The target is ribosome-binding factor A from Phytoplasma, possibly a single domain of it: MNNITNKRRANLIYELLVDIVNDIIKDAQIGYITVTGVDLSNDLSFCNIFYTILNDTPELLSLVSKTLEENKREIRLRLAGKIQHMKKIPNLIFKYDESLTYGKKIDKILDNIIK

The starting design is a minibinder of 94 residues: NLFTDEEIQEIVEERAEKNYPKYIKKLNKVKKFKKFSELAKEKIMKRIIKRIVKKFRSMSEKVRKKSRKELSKFVDKEYDEVIDLLVEALLKQE

This is the structural model for those sequences.
């Protein structure tokens, strides 16, 4: 099925990017970049890559975003070398994953709604 | 036949899985939620599930004596109310 195949492709990209991103980006202030999820478009044209960092101050959030964009071409090139079997190499879109913080916000609201 | 804690968790999780598209559609009215990855949306839904499991596990013996069909209806009503209120609260903050 196409959806199952695309989920397998996304998981492969996820596993590869864990190492690729941290091999290319070595900045002591940013530290380890955690890839939390990958969403691959059905036509393989683009790939959303969700990430977090441990020290998520506004300054470091801006720095990691800038650094990922500056290295996007090299990250994509390294990925392409490992997924040559795929019909298409997707464009990479990096998105900061705010879901943990948002989840904590939801927990507080749920405490008010559910007794 | 009293439902065990594990059976309550199973029923609550089953209803969330069955109605997942409906609940995500409601949550997607919130602009911030809509932008999350599918995995992040699943994780957020798991937080809602966990809280509802906790509520139903804490309920009295008379709730646990319901048939599976009756309990499932009760669970569905709780999800609908909780998610509608959660969406309302989140929209006020946007």
């Amino acid at each position: 099925m196409n959806n199952i195949t695309n989920k397998r492709r996304a998981n492969l990209i996820y596993e590869l990017l864990v190492d690729i991103v941290n091999d290319i980006i070595k900045d002591a202030q940013i530290g380890y970049i955690t890839v939390t999820g990958v969403d691959l478009s059905n036509d393989l044209s683009f790939c959303n890559i969700f990430y977090t960092i441990l020290n998520d101050t506004p300054e470091l959030l801006s720095l990691v975003s800038k650094t990922l964009e500056e290295n996007k071409r090299e990250i994509r090139l390294r990925l392409a070398g490992k997924i040559q079997h795929m019909k298409k190499i997707p464009n990479l879109i990096f998105k900061y994953d705010e879901s943990l913080t948002y989840g904590k916000k939801i927990d507080k609201i749920l405490d008010n709604i559910i007794k | 036949n009293l439902f065990t804690d594990e059976e309550i968790q199973e029923i609550v999780e089953e209803r969330a899985e069955k109605n997942y598209p409906k609940y995500i559609k409601k949550l997607n009215k919130v602009k911030k939620f809509k932008k999350f990855s599918e995995l992040a949306k699943e994780k957020i839904m798991k937080r809602i599930i966990k809280r509802i499991v906790k509520k139903f596990r804490s309920m009295s013996e008379k709730v646990r004596k319901k048939s599976r069909k009756e309990l499932s209806k009760f669970v569905d009503k709780e999800y609908d109310e909780v998610i509608d209120l959660l969406v309302e609260a989140l929209l006020k903050q946007e």

The site is mainly a helical stretch of the target, from Ser99 to Ile113. Target Tyr102 lies against binder Lys32, Phe33, Phe36, Ile44 and Leu90. Farther along, the binder's fifth helix covers target Ile106, Ile109 and Ile113, while Arg47 and Arg51 on its third helix pair with target Asp107 and Asp111. To one side, binder Ser37 and Glu38 meet the target's strands at Phe50 and Asp39.

All structures and binding effects described here, however plausible, are computed predictions and not measurements.

## Histidine at position 36

The first mutant has histidine in place of Phe36, in the loop between the binder's second and third helices, and predicted binding is improved. Histidine keeps the packing against target Ser99 and Tyr102 but leaves target Glu98, which also loses its salt bridge to binder Lys32. A smaller, more polar ring may suit this partly polar patch. This mutant becomes the current lead.

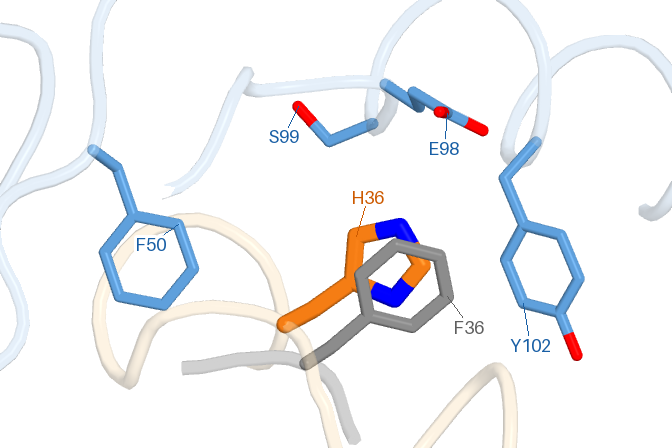
Histidine (orange) in place of binder Phe36 (gray), with target Phe50, Glu98, Ser99 and Tyr102 in blue. The close-ups each come from a single predicted structure, whose polar contacts are dashed; the discussion ignores those that don't recur across predictions.

## Tryptophan at position 90

Tryptophan in place of Leu90, on the binder's fifth helix, is predicted to weaken binding greatly. In the current lead, leucine rests against target Ile106 and Ile109, whereas the tryptophan cannot be placed reliably. Its ring may be too large for the space, though no dependable contacts confirm this. Leucine stays.

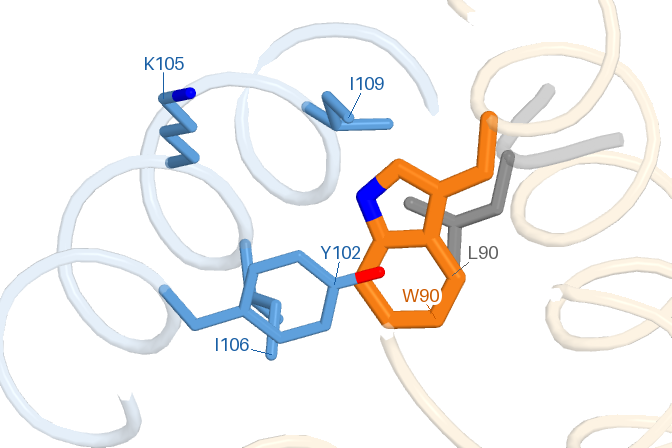
Tryptophan in place of binder Leu90, with target Tyr102, Lys105, Ile106 and Ile109.

## Aspartate at position 10

With aspartate in place of Glu10 on the binder's first helix, predicted binding is unchanged. Neither acid has a lasting contact with the target, so shortening the side chain probably matters little. The edit is not kept.

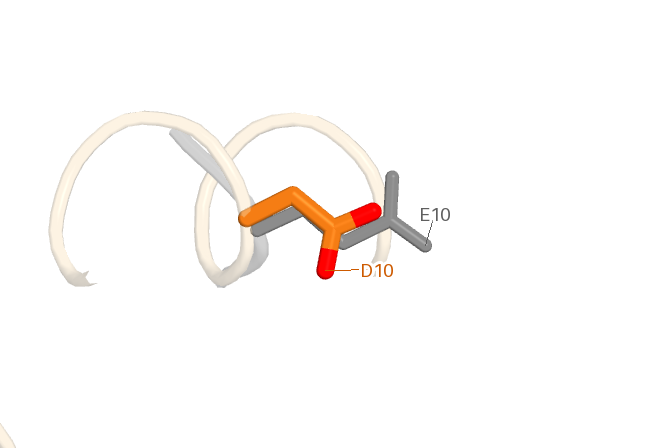
Aspartate in place of binder Glu10, with no target residue near enough to show.

## Valine at position 85

Valine in place of Leu85, on the binder's fifth helix, is predicted to be tolerated, without a gain. Both side chains lie against target Ile113, so the shorter hydrophobic group appears sufficient. The current lead keeps leucine.

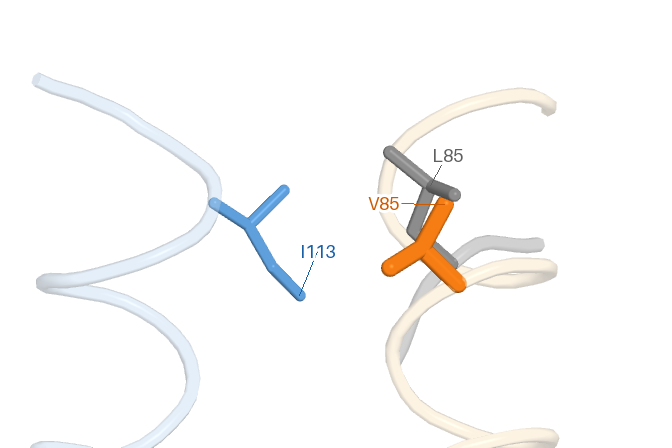
Valine in place of binder Leu85, beside target Ile113.

## Arginine at position 85

Arginine in place of binder Leu85 comes out level with the current lead in the prediction. It too reaches target Ile113, plausibly using its hydrocarbon stem while the charge faces solvent. Together with valine, this suggests a permissive position at the rim of the interface. Arginine is not adopted.

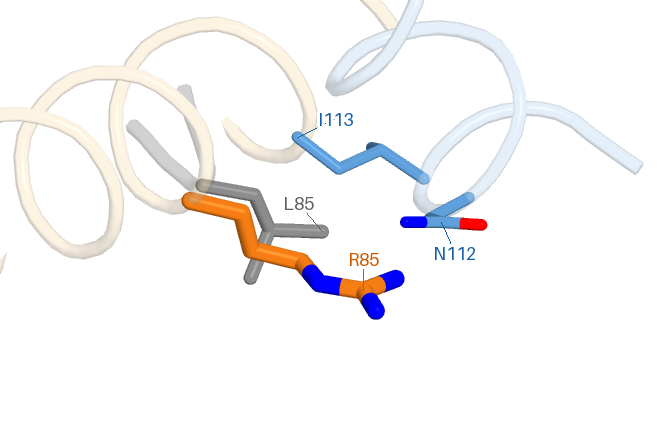
Arginine in place of binder Leu85, with target Asn112 and Ile113.

## Aspartate at position 37

Aspartate in place of Ser37, in the loop just before the binder's third helix, is disfavored by the calculation. Serine sits against target Phe50, but aspartate finds no consistent partner, and neighboring binder Glu38 loses its backbone hydrogen bond to target Asp39. A carboxylate probably fits poorly beside an aromatic ring and another acid. Serine is retained.

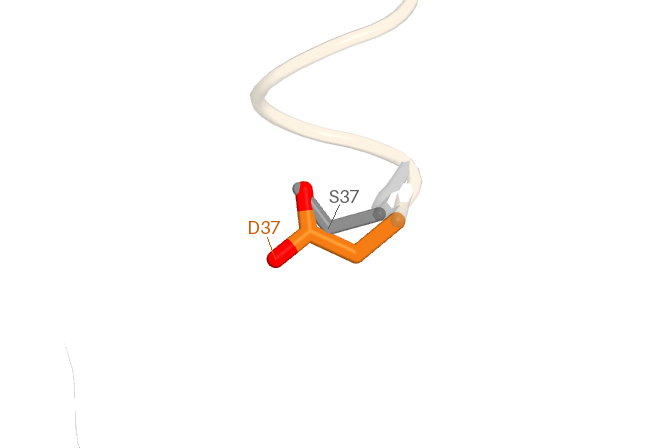
Aspartate in place of binder Ser37, with the old binder overlaid on the new pose and no target residue in range.

## Aspartate at position 35

Putting aspartate in place of Lys35, at the end of the binder's second helix, leaves predicted binding about the same. Either residue only grazes target Phe50 and Lys95, which may be why even a charge reversal has so little effect. The current lead stands.

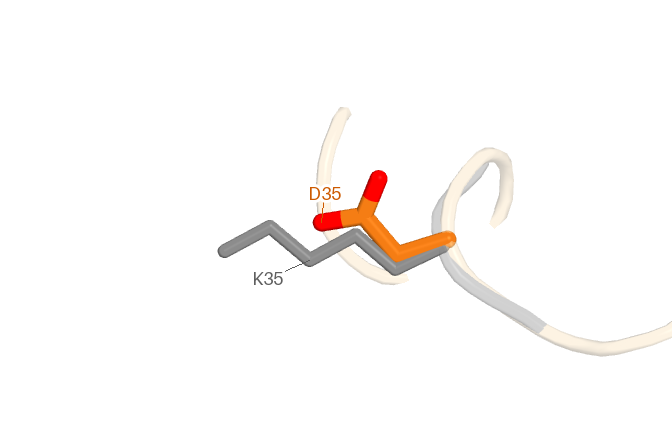
Aspartate in place of binder Lys35, with no target residue close enough to draw.

## Isoleucine at position 40

Predicted binding is reduced with isoleucine in place of Ala40, on the binder's third helix. Alanine scarcely reaches target Ser99, while isoleucine packs against both it and target Phe50, and binder Lys43 gains a salt bridge to target Asp97. However, binder Phe33 and His36 part from target Tyr102 and Ser99 respectively, and the backbone hydrogen bond to target Asp39 disappears. The added bulk seems to shift the binder off more useful contacts, and the edit is dropped.

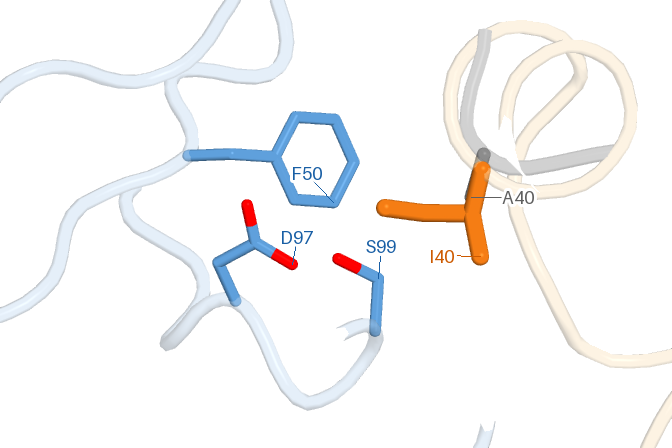
Isoleucine in place of binder Ala40, with the old binder overlaid on the new pose, near target Phe50, Asp97 and Ser99.

## Isoleucine at position 37

The mutant with isoleucine in place of binder Ser37 comes out far behind in the prediction. Contact with target Phe50 survives, but binder Glu38 loses both its packing and its backbone hydrogen bond with target Asp39. A branched side chain may hold the loop away from the strand, despite being a chemical match for phenylalanine. Serine stays.

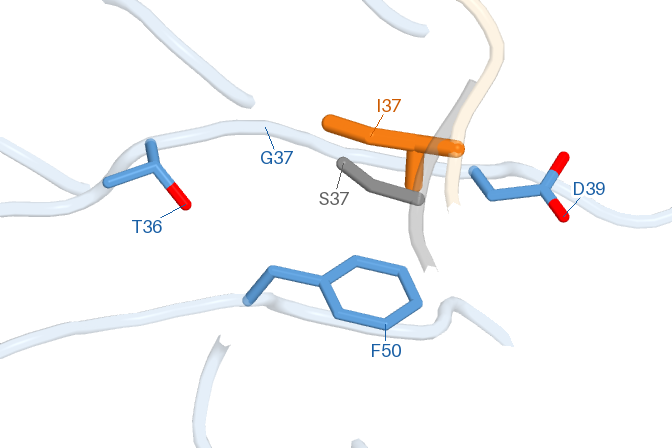
Isoleucine in place of binder Ser37, with target Thr36, Gly37, Asp39 and Phe50.

## Methionine at position 36

Methionine in place of binder His36 is predicted to weaken binding. It still touches target Tyr102 but trades target Ser99 for Glu98. Binder Lys32 regains its salt bridge, while packing is lost between binder Glu38 and target Asp39, and between binder Ile48 and target Leu110. A ring may seat this loop better than a flexible chain does. Histidine remains in the current lead.

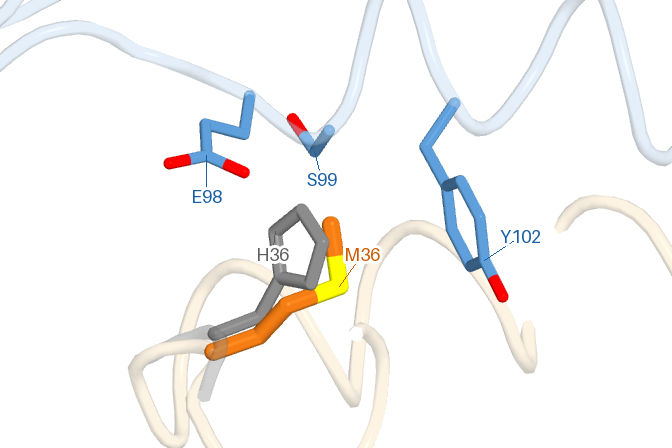
Methionine in place of binder His36, with the old binder overlaid on the new pose, beside target Glu98, Ser99 and Tyr102.

## Tryptophan at position 37

Tryptophan in place of binder Ser37 is predicted to be severely damaging. The loop's contacts rearrange: tryptophan lies on target Glu98 and Tyr102, and binder His36 moves from target Ser99 and Tyr102 over to Phe50. The backbone hydrogen bond to target Asp39 is lost, as with aspartate and isoleucine, suggesting that it needs a small residue at position 37. The edit is discarded.

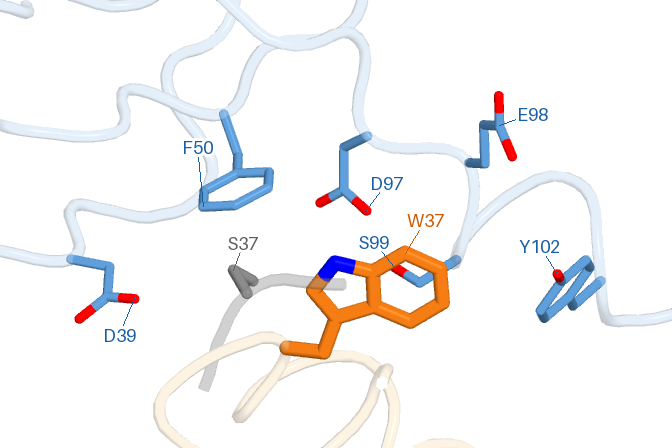
Tryptophan in place of binder Ser37, among target Asp39, Phe50, Glu98, Ser99 and Tyr102.

## Glutamate at position 35

Glutamate in place of binder Lys35 is favored by the calculation. Like lysine, it only brushes target Phe50 and Lys95, but the salt bridge from binder Lys32 to target Glu98 returns. Charge alone is an unlikely cause, since aspartate brings no gain. The longer acid may be better placed to attract target Lys95, although the direct contacts do not establish this. Glu35 joins His36 in the current lead.

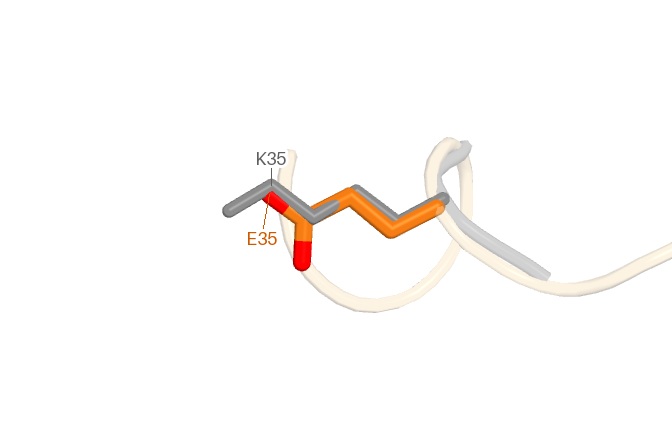
Glutamate in place of binder Lys35, with no target residue near enough to appear.

## Lysine at position 51

Lysine in place of Arg51, on the binder's third helix, makes no appreciable difference to predicted binding. It gives up arginine's packing and backbone hydrogen bond with target Ile114 and picks up contact with target Asp107. The salt bridge to target Asp111 and the packing on target Leu110 persist, and may be what matters here. The current lead keeps arginine.

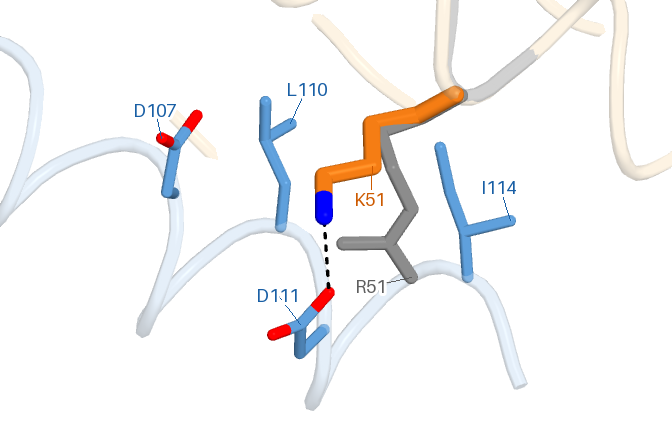
Lysine in place of binder Arg51, with target Asp107, Leu110, Asp111 and Ile114.

## Valine at position 86

Predicted binding is unchanged by valine in place of Leu86, on the binder's fifth helix. Leucine fits against target Ile106 and Ile109, whereas valine merely skims target Ile109, Leu110 and Ile113, and binder Val82 loses contact with that last residue. The contacts do not explain why looser packing costs so little. Valine is not carried forward.

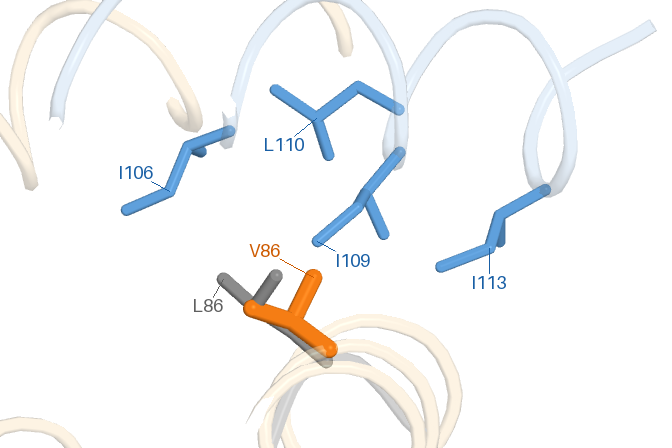
Valine in place of binder Leu86, facing target Ile106, Ile109, Leu110 and Ile113.

## Aspartate at position 93

Aspartate in place of Gln93, near the binder's C-terminus, is predicted to be tolerated but no better. A hydrogen bond to target Lys105 becomes a salt bridge with some packing. At a probably exposed helix end, water may screen the charges enough to cancel any advantage. Glutamine stays.

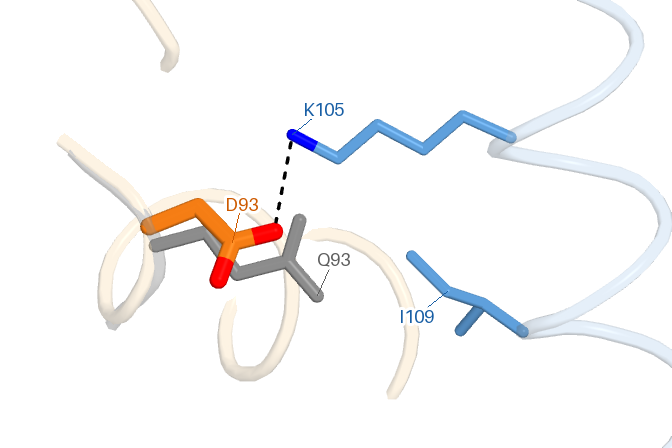
Aspartate in place of binder Gln93, with target Lys105 and Ile109.

## Threonine at position 38

Threonine in place of Glu38, at the start of the binder's third helix, comes out ahead in the prediction. Glutamate makes a backbone hydrogen bond to target Asp39 but also brings a negative charge close to it. Threonine preserves that bond, removes the charge and adds a side-chain hydrogen bond to the same aspartate. Both the relief of repulsion and the new bond may contribute. The current lead now carries Glu35, His36 and Thr38.

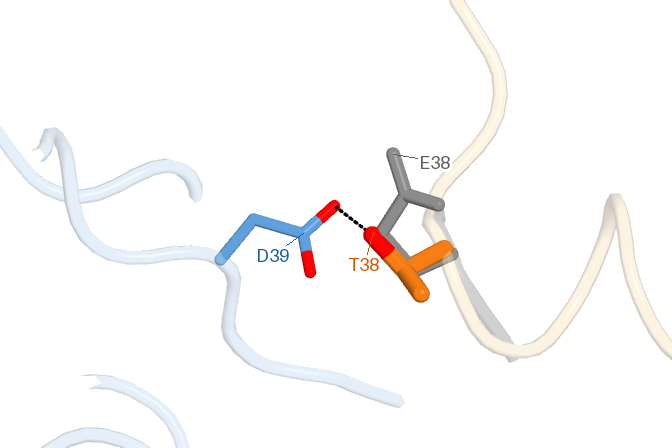
Threonine in place of binder Glu38, next to target Asp39.

## Phenylalanine at position 36

Phenylalanine in place of binder His36 restores the starting residue, and predicted binding is essentially unchanged. It contacts target Glu98 as well as Ser99 and Tyr102, while binder Phe33 and Ile44 come away from that tyrosine. Histidine's earlier advantage may therefore depend on its neighbors at positions 35 and 38, which now differ. Histidine is kept.

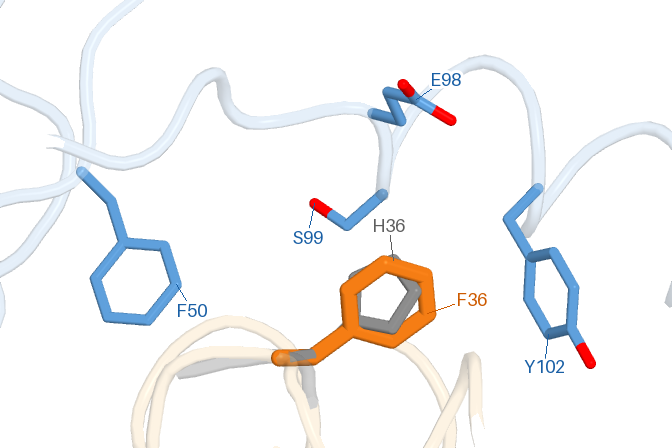
Phenylalanine in place of binder His36, with target Phe50, Glu98, Ser99 and Tyr102.

## Tyrosine at position 30

Tyrosine in place of Val30, in a binder loop, is strongly disfavored by the calculation. Valine has only glancing contact with target Tyr102, and tyrosine adds an equally faint one with target Lys105. Binder Lys32 loses its salt bridge to target Glu98, while binder Arg51 gains one to target Asp107. The large ring may disturb how the binder sits, but these shifts do not fully account for so large an effect. Valine is retained.

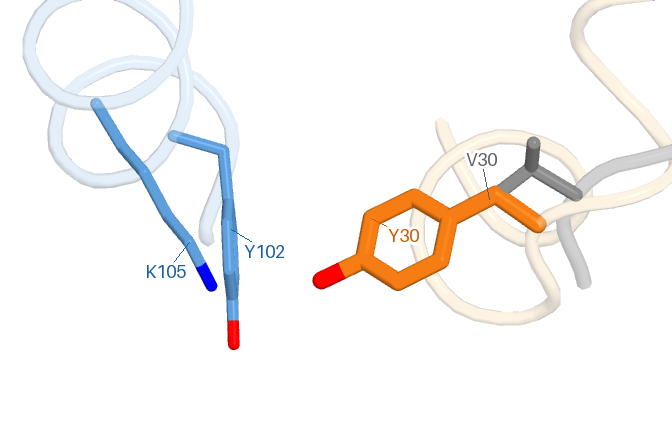
Tyrosine in place of binder Val30, near target Tyr102 and Lys105.

## The final design

The best design overall has glutamate in place of Lys35, histidine in place of Phe36 and threonine in place of Glu38: NLFTDEEIQEIVEERAEKNYPKYIKKLNKVKKFKEHSTLAKEKIMKRIIKRIVKKFRSMSEKVRKKSRKELSKFVDKEYDEVIDLLVEALLKQE

Its predicted binding is greatly improved over the start, and its interface is modelled with confidence.

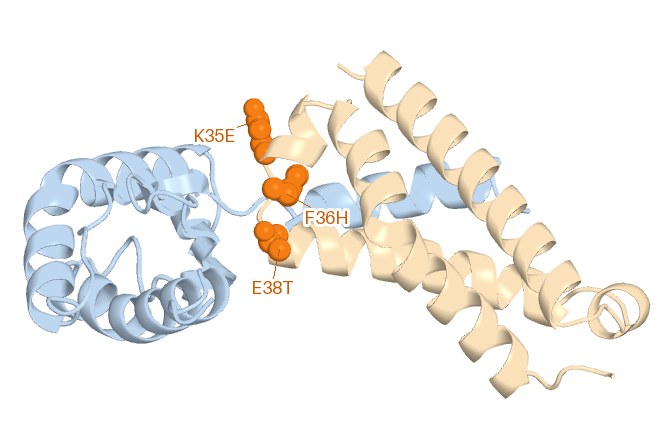
The whole final complex, with the target pale blue, the binder pale orange and the side chains that differ from the start as orange spheres.

## What this target wants from a binder

Along the target helix, the predictions favor hydrophobic cover flanked by positive charge. Binder Phe33, Ile44 and Leu90 gather around target Tyr102, and the fifth helix covers the target's isoleucines. Binder Lys32, Arg47 and Arg51 pair with target Glu98, Asp107 and Asp111, though positions 32, 33, 44 and 47 are untested by edits. There is latitude in the binder for lysine at 51, valine or arginine at 85, valine at 86 and aspartate at 93.

The predicted gains all lie in binder positions 35 to 38. The calculation favors glutamate at 35, a histidine or phenylalanine ring at 36, a small serine at 37 against target Phe50, and threonine at 38 as a neutral hydrogen-bond donor to target Asp39. It argues against an acid facing that aspartate, methionine at 36, and large aromatic residues at 30 or 90. It also disfavors every larger side chain tried at 37 or 40: each costs the backbone hydrogen bond to target Asp39, even when it adds contacts elsewhere.